How does a nanobody grip a surface where small, water-avoiding side chains lie among charged ones? That was the problem posed by this site on a replication protein from Rhizobiaceae, where helices and short strands set alanine, valine and phenylalanine beside glutamate and arginine. Every structure here, and every verdict on binding, came from computation rather than experiment.

The target sequence: MREFAKVTPQTWRDKRFKGLSSSDARLAYLYCVASEHQNSSGVCRLPSLYACADLAWTNERYMAALAEVVAAGLIVHDPDTDELYCVGWYGINPAMNPSHGQFIERRISEIESDFIREAVETEFLQSQEEREARRQRKPTNVHPLNAAPDRLLETGYLKRGQS

The starting nanobody, our first working design: DVQLVESGGGLVHPGGSLRLSCAASGRITRHYVMGWFRQAPGKDREFVAAIELASDGTYYADSVQGRFTISRDNDKNSVYLQMNSLKPEDTAVYYCAAIDWRRRIRGSEDYEYWGRGTQVTVSS

Here is the predicted structure of the unmutated complex.
């Protein structure tokens, strides 16, 4: 269970975040990052009424704030499934270890929206490739073991449409 | 890369209507959110309306909700903004924008594209 969420100093320098014209939009973005409904994958199902209850806002107020955040490209949103994804999640919240990576893979498989799943998979795969490249840049004398392949890179979660 | 060309601006009386068009010349994929922003003299540029191309979800600033409608033409690579019940405070330069959230995810600095803008003036 998540006890807190990360908001890094780089958030305040992000041109898309700084370009938000309303305080409500900034707060709505931070709410989507930190809400109880968010998890380790950066994607969650967040119907507007949940957000309204948590923020103590009218639906009109929340939807206007969300609209600005989506238009800024900070969040990818599917109004048919009520799913949203915080763009850039894995730059701040990479998988901590292989077990955490498997949990994230399971969450990705549960995403109903095809384009939300594509966005999450794209960034997660990039994050995993960057971590693997960093590990190989400082090799040891131990040969790589192929007994535990990367499930998302080799299992098809990131290749959606094959099963 | 994408180039965006706006058209349809002009002078109109309060209560009137205008339709803005934004034609894209380049590959537009479902990874784009496209929309309209406006800038009045002496003010910061502000969000007006957007459409998420993957879902066709539409999004509006509170100040234009119910008066403006964003739409797309799947065949012509174009986005439109129908502006009804225009008010003097709608007077601004209107910019079409396209943001490629996939390029942003991949860390590209080249993920947003803007048109040159079209003037909308609402005066009595």
């Amino acid at each position: 269970m998540r006890e807190f969420a990360k908001v890094t100093p780089q958030t305040w320098r992000d041109k898309r975040f700084k370009g938000l014209s309303s305080s409500d939009a900034r707060l709505a973005y931070l709410y989507c990052v930190a809400s109880e409904h968010q998890n380790s994958s950066g994607v969650c199902r967040l119907p507007s009424l949940y957000a309204c209850a948590d923020l103590a806002w009218t639906n009109e107020r929340y939807m206007a704030a969300l609209a600005e955040v989506v238009a800024a490209g900070l969040i990818v949103h599917d109004p048919d499934t009520d799913e949203l994804y915080c763009v850039g999640w894995y730059g701040i919240n990479p998988a901590m270890n292989p077990s955490h990576g498997q949990f994230i893979e399971r969450r990705i498989s549960e995403i109903e929206s095809d384009f939300i799943r594509e966005a999450v998979e794209t960034e997660f795969l990039q994050s995993q490739e960057e971590r693997e490249a960093r590990r190989q840049r400082k090799p040891t004398n131990v040969h790589p073991l192929n007994a535990a392949p990367d499930r998302l890179l080799e299992t098809g979660y990131l290749k959606r449409g094959q099963s | 890369d994408v180039q965006l060309v706006e058209s349809g601006g002009g002078l109109v009386h309060p209560g009137g209507s205008l339709r803005l068009s934004c034609a894209a010349s380049g590959r537009i994929t479902r990874h784009y959110v496209m929309g309209w922003f406006r800038q009045a003299p002496g003010k910061d540029r502000e969000f007006v309306a957007a459409i998420e191309l993957a879902s066709d979800g539409t999004y509006y600033a509170d100040s234009v909700q119910g008066r403006f409608t964003i739409s797309r033409d799947n065949d012509k690579n174009s986005v439109y903004l129908q502006m009804n019940s225009l008010k003097p405070e709608d007077t601004a330069v209107y910019y079409c924008a396209a943001i490629d959230w996939r390029r942003r995810i991949r860390g590209s600095e080249d993920y947003e594209y803007w048109g040159r803008g079209t003037q909308v003036t609402v005066s009595s």

Numbering ran sequentially along each chain, without an antibody scheme.

## Variant 1: positions 31, 52 and 106

We begin with three binder edits: histidine 31 to lysine, glutamate 52 to tyrosine and arginine 106 to histidine. On the target, His31 had hydrogen-bonded to Glu118, Glu52 had touched Val70 and bonded to the His77 backbone, and Arg106 had rested against Gln126. Per the model, affinity probably fell sharply. No reliable complex emerged, so the cause stayed unclear.

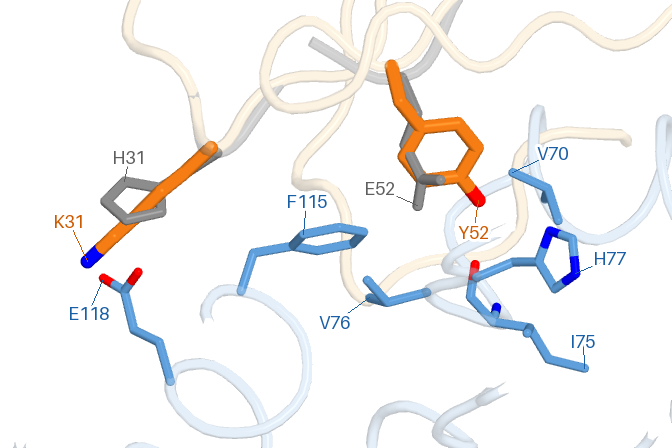
Tyr52 and Lys31 overlaid on the earlier pose near target His77 and Glu118, with old side chains gray, new ones orange and target residues blue. Dashes in these pictures mark polar contacts in a single prediction; the description keeps to bonds found in a majority of the models.

## Variant 2: positions 52, 104 and 106

Next came glutamate 52 to threonine, arginine 104 to asparagine and arginine 106 to tyrosine. Arg104 had formed a salt bridge with target Asp14, touched Arg16 and Val87, and bonded to the Ala72 backbone. Predicted binding weakened greatly. Without a dependable pose, no single edit could be blamed.

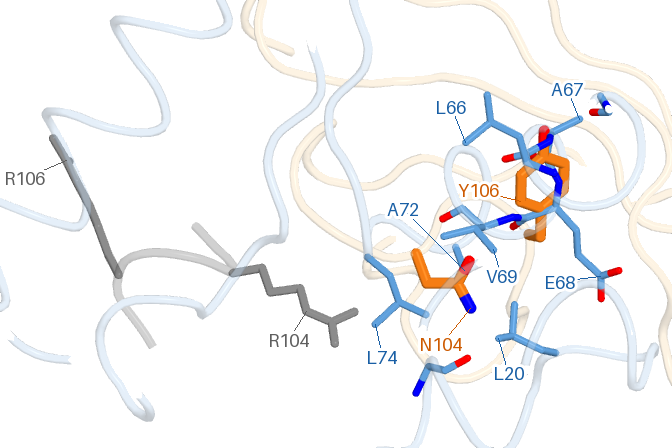
Asn104 and Tyr106 overlaid on the earlier pose, with target Arg16 and Ala72.

## Variant 3: positions 99 and 106

This variant combined isoleucine 99 to proline with arginine 106 to leucine. Ile99, in CDR3, had leaned on target Ala72. The binder was predicted to be far looser, and could not be placed with confidence. Proline restricts the backbone and may have distorted the loop.

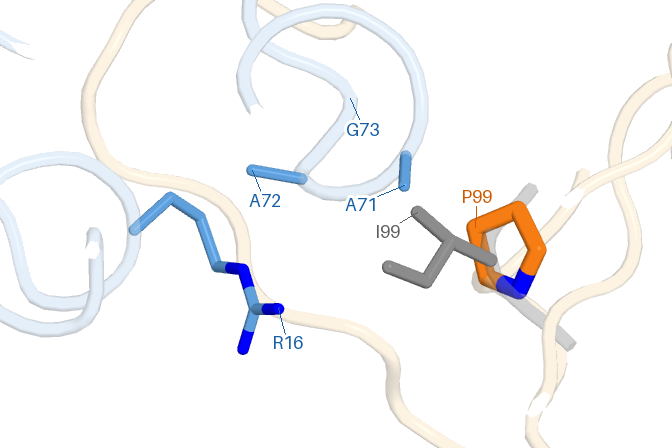
Pro99 overlaid on the earlier pose, near target Ala71, Ala72 and Gly73.

## Variant 4: position 106

Here arginine 106 to leucine stood alone, replacing the side chain beside target Gln126. The model suggested a better binder, and this became the working design. Leu106 touched Thr122, and its backbone bonded to Gln126 in place of binder Ile105's. A compact nonpolar group seemed to suit this helix better than arginine, which also implicated the proline in variant 3.

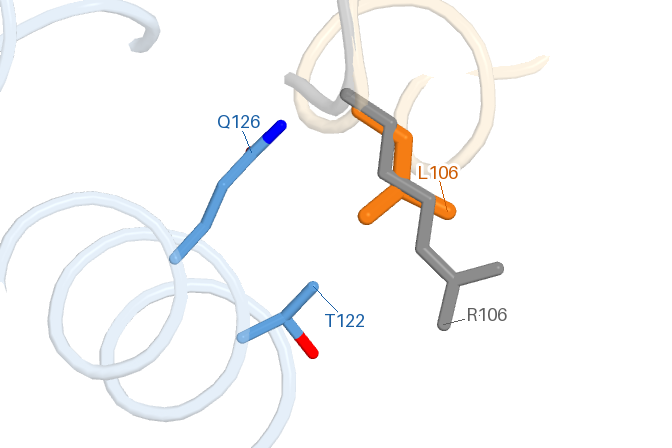
Arginine 106 to leucine, beside target Thr122 and Gln126.

## Variant 5: positions 33 and 104

The edits were valine 33 to leucine and arginine 104 to isoleucine. Val33 had only grazed target Val70 and Ala71, while Arg104 had paired with Asp14, touched Arg16 and Val87, and bonded to the Gly73 backbone. In this model the binder appeared to improve, and both edits were kept.

Leu33 now settled onto Val70 and Ala71, and Ile104 met Arg16, Gly73 and Val87. Binder Tyr59 took over Glu52's bond to the His77 backbone. Fuller nonpolar contact may have outweighed the lost salt bridge, though neither edit was isolated.

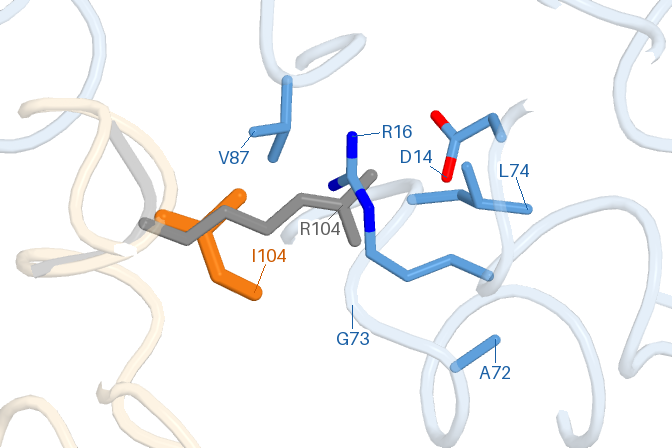
Arginine 104 to isoleucine, among target Asp14, Arg16, Gly73 and Val87.

## Variant 6: positions 54, 106 and 112

Then came alanine 54 to phenylalanine, leucine 106 to asparagine and glutamate 112 to glutamine. On the target, Ala54 had touched Phe115, Leu106 had touched Thr122, and Glu112 had paired with Lys15. Computed affinity rose, and all three entered the working design.

Phe54 spanned Val76, Asp78 and Phe115, Asn106 hydrogen-bonded to Gln126, and Gln112 made no lasting contact. Binder His31 moved from Glu118 to Phe115. The ring plausibly covered exposed nonpolar surface, but credit belonged to the set.

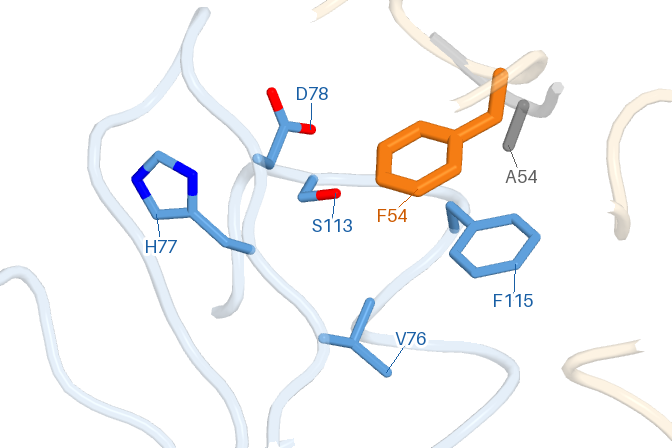
Alanine 54 to phenylalanine, near target Val76, Asp78 and Phe115.

## Variant 7: position 59

Tyrosine 59 to phenylalanine removed one hydroxyl. Tyr59 had lain against target Ala67, Val70 and His77, hydrogen-bonding to that histidine's side chain and backbone. Predicted binding weakened. The ring kept its neighbours but lost the hydrogen bonds, so the hydroxyl apparently mattered, even though binder Glu52 regained its backbone bond.

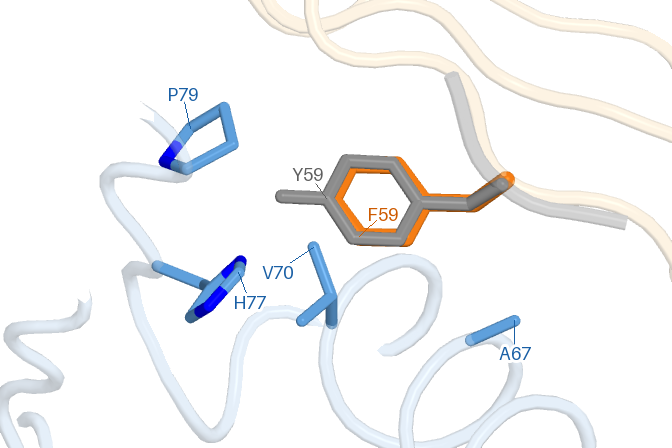
Tyrosine 59 to phenylalanine, beside target Ala67, Val70 and His77.

## Variant 8: positions 54 and 106

Phenylalanine 54 to alanine and asparagine 106 to arginine restored two starting residues, replacing the ring on target Val76, Asp78 and Phe115 and the amide bonded to Gln126. The binder was expected to be far looser, and had no trustworthy pose. The starting design had accommodated both residues, so their effect seemingly depended on the other edits.

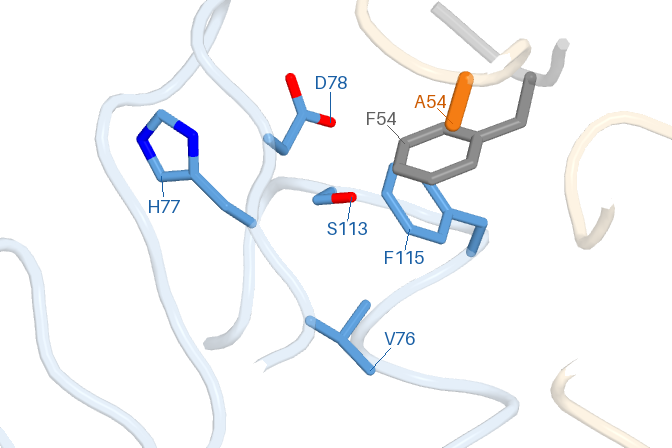
Phenylalanine 54 to alanine, near target Val76, Asp78 and Phe115.

## Variant 9: position 54

Phenylalanine 54 to asparagine put a small polar group in place of that same ring. The model pointed to a much worse binder. Asn54 touched only target Phe115, and the pose shifted. An amide probably could not replace the ring's broad nonpolar face.

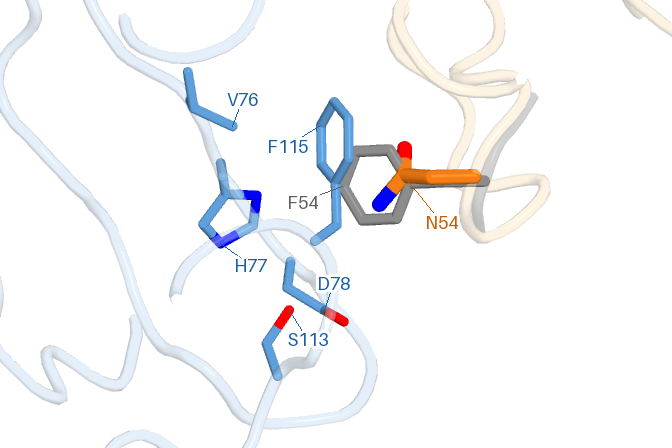
Phenylalanine 54 to asparagine, with target Val76, Asp78 and Phe115.

## Variant 10: position 107

Glycine 107 to asparagine altered a CDR3 residue with no persistent target contact. In this model, binding appeared far worse, and no convincing complex formed. Contacts did not explain this; perhaps the loop relied on backbone angles that glycine adopts easily.

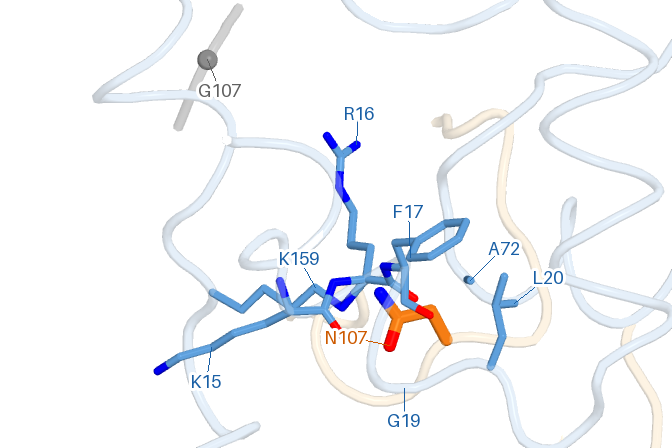
Asn107 overlaid on the earlier pose, with target Lys15, Arg16 and Phe17.

## Variant 11: position 105

Isoleucine 105 to tryptophan enlarged a residue nestled among target Val87, Ala119, Thr122 and Glu123. Per the model, affinity was probably little altered, and Ile105 stayed. Trp105 gave up Val87 but reached Phe115 and Glu118, while binder His31 again bonded to Glu118. Gains and losses seemed to cancel.

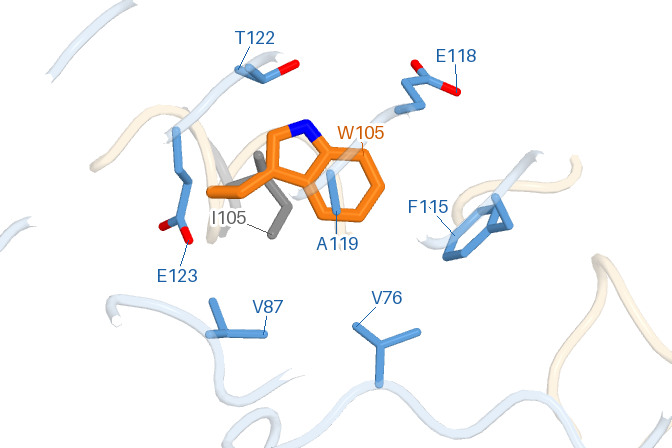
Isoleucine 105 to tryptophan, among target Val87, Phe115, Ala119 and Thr122.

## Variant 12: positions 31, 105 and 107

This variant joined histidine 31 to tyrosine, isoleucine 105 to histidine and glycine 107 to tyrosine. His31 had touched target Phe115, Ile105 had covered the patch around Ala119, and Gly107 had held no partner. Computed binding weakened.

Tyr31 kept Phe115 and bonded to Glu118, but His105 merely brushed Gln126, Tyr107 found no steady partner, and Asn106 lost its hydrogen bond. Vacating the patch was a plausible cause, though not an isolated one. Since tyrosine at 107 still allowed a pose, bulk alone hardly explained variant 10.

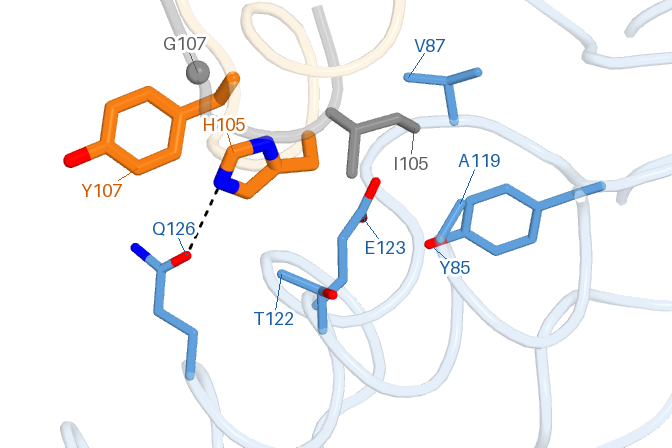
His105 and Tyr107, with target Val87, Ala119, Thr122 and Gln126.

## Variant 13: positions 59, 99 and 111

The edits were tyrosine 59 to valine, isoleucine 99 to valine and tyrosine 111 to phenylalanine. On the target, Tyr59 had bonded to His77, Ile99 had skimmed Ala71 and Gly73, and Tyr111 had rested on Arg16. The binder was predicted to be far looser, with its placement unresolved. Losing both ring and hydroxyl at 59 may have contributed.

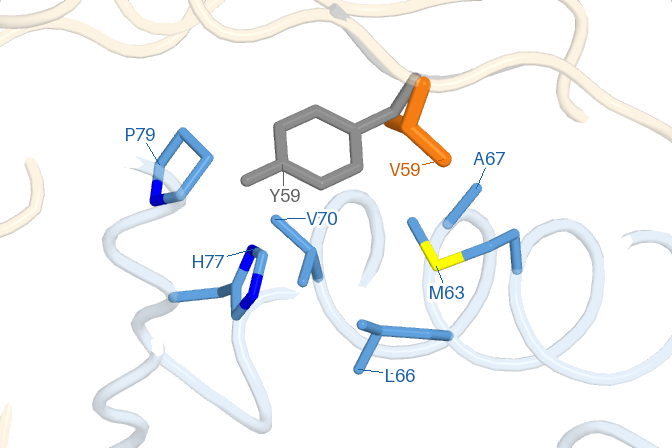
Val59 overlaid on the earlier pose, near target Ala67, Val70 and His77.

## Variant 14: position 54

Phenylalanine 54 to tryptophan enlarged the ring lying across target Val76, Asp78 and Phe115. The model indicated a much worse binder. Trp54 retained only Phe115, and binder Tyr59 lost its bond to the His77 backbone. With asparagine also faring badly, this spot seemed to require a particular shape as well as nonpolar character.

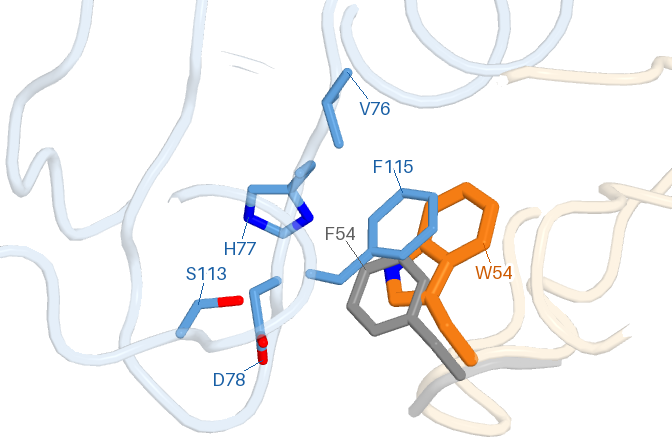
Phenylalanine 54 to tryptophan, near target Val76, Asp78 and Phe115.

## Variant 15: positions 30 and 59

Arginine 30 to histidine accompanied tyrosine 59 to isoleucine. Arg30 had formed a salt bridge with target Glu118, and Tyr59 had bonded to His77. Modelled binding appeared far worse, with no credible pose. Histidine is mostly uncharged and isoleucine lacks a hydroxyl, so both polar links were probably compromised.

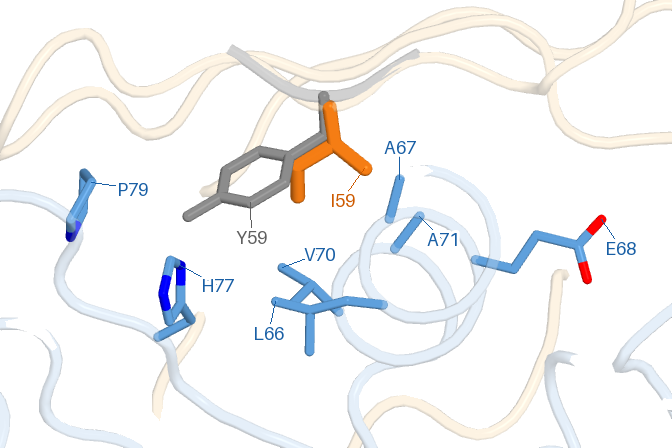
Ile59 overlaid on the earlier pose, near target Ala67, Val70 and His77.

## Variant 16: positions 59, 106 and 111

Here were tyrosine 59 to phenylalanine, asparagine 106 to isoleucine and tyrosine 111 to phenylalanine, at residues that had met target His77, Gln126 and Arg16, respectively. Predicted affinity dropped steeply, and no reliable complex emerged. Phe59 alone had cost less, suggesting that one or both companions added harm.

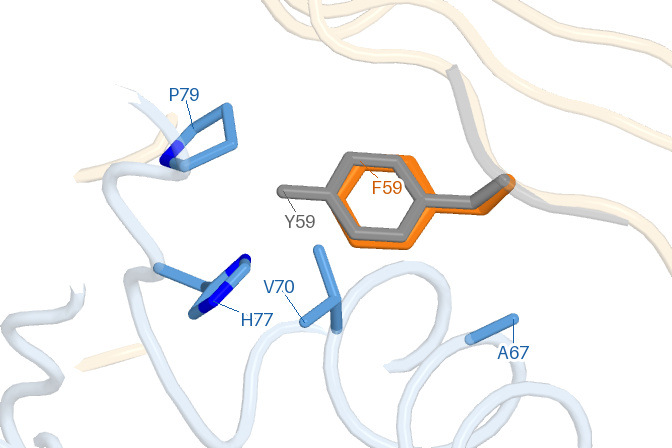
Phe59 overlaid on the earlier pose, with target Val70, His77 and Pro79.

## What this target wanted

The best design was variant 6, carrying Leu33, Phe54, Ile104, Asn106 and Gln112. It was predicted to bind far better than the start, through a confidently modelled interface.

Its sequence: DVQLVESGGGLVHPGGSLRLSCAASGRITRHYLMGWFRQAPGKDREFVAAIELFSDGTYYADSVQGRFTISRDNDKNSVYLQMNSLKPEDTAVYYCAAIDWRRIINGSEDYQYWGRGTQVTVSS

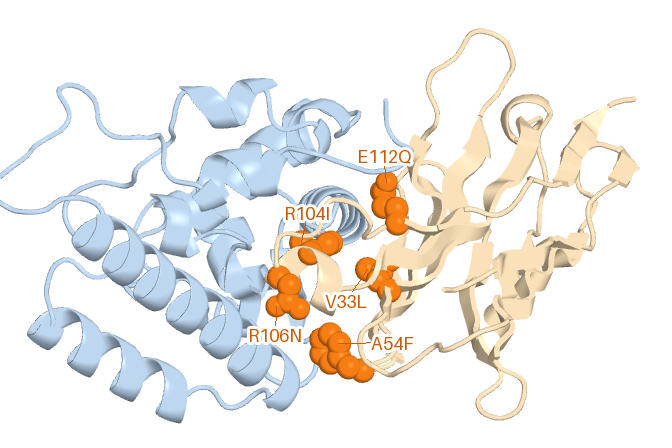
The whole final complex, with the target pale blue, the binder pale orange and side chains that differ from the start as orange spheres.

The predictions favored well-fitted nonpolar contact, secured by polar links. Single edits supported phenylalanine at binder position 54, across target Val76, Asp78 and Phe115, and tyrosine at 59, with its hydroxyl on His77. Position 105 accepted isoleucine or tryptophan against Ala119 and Thr122.

Aliphatic residues at 33 and 104, near target Val70 and Gly73, and asparagine at 106, on Gln126, were favored only within combinations. Binder Phe47 on Ala67 and Ala71, Trp101 on Val76 and Phe115, Tyr111 on Arg16 and Arg30 paired with Glu118 also carried the interface, though none was tested alone.

The predictions argued against asparagine or tryptophan at 54, removing the hydroxyl at 59, proline at 99, and replacing Gly107 with asparagine, even though that glycine had no steady hold on the target.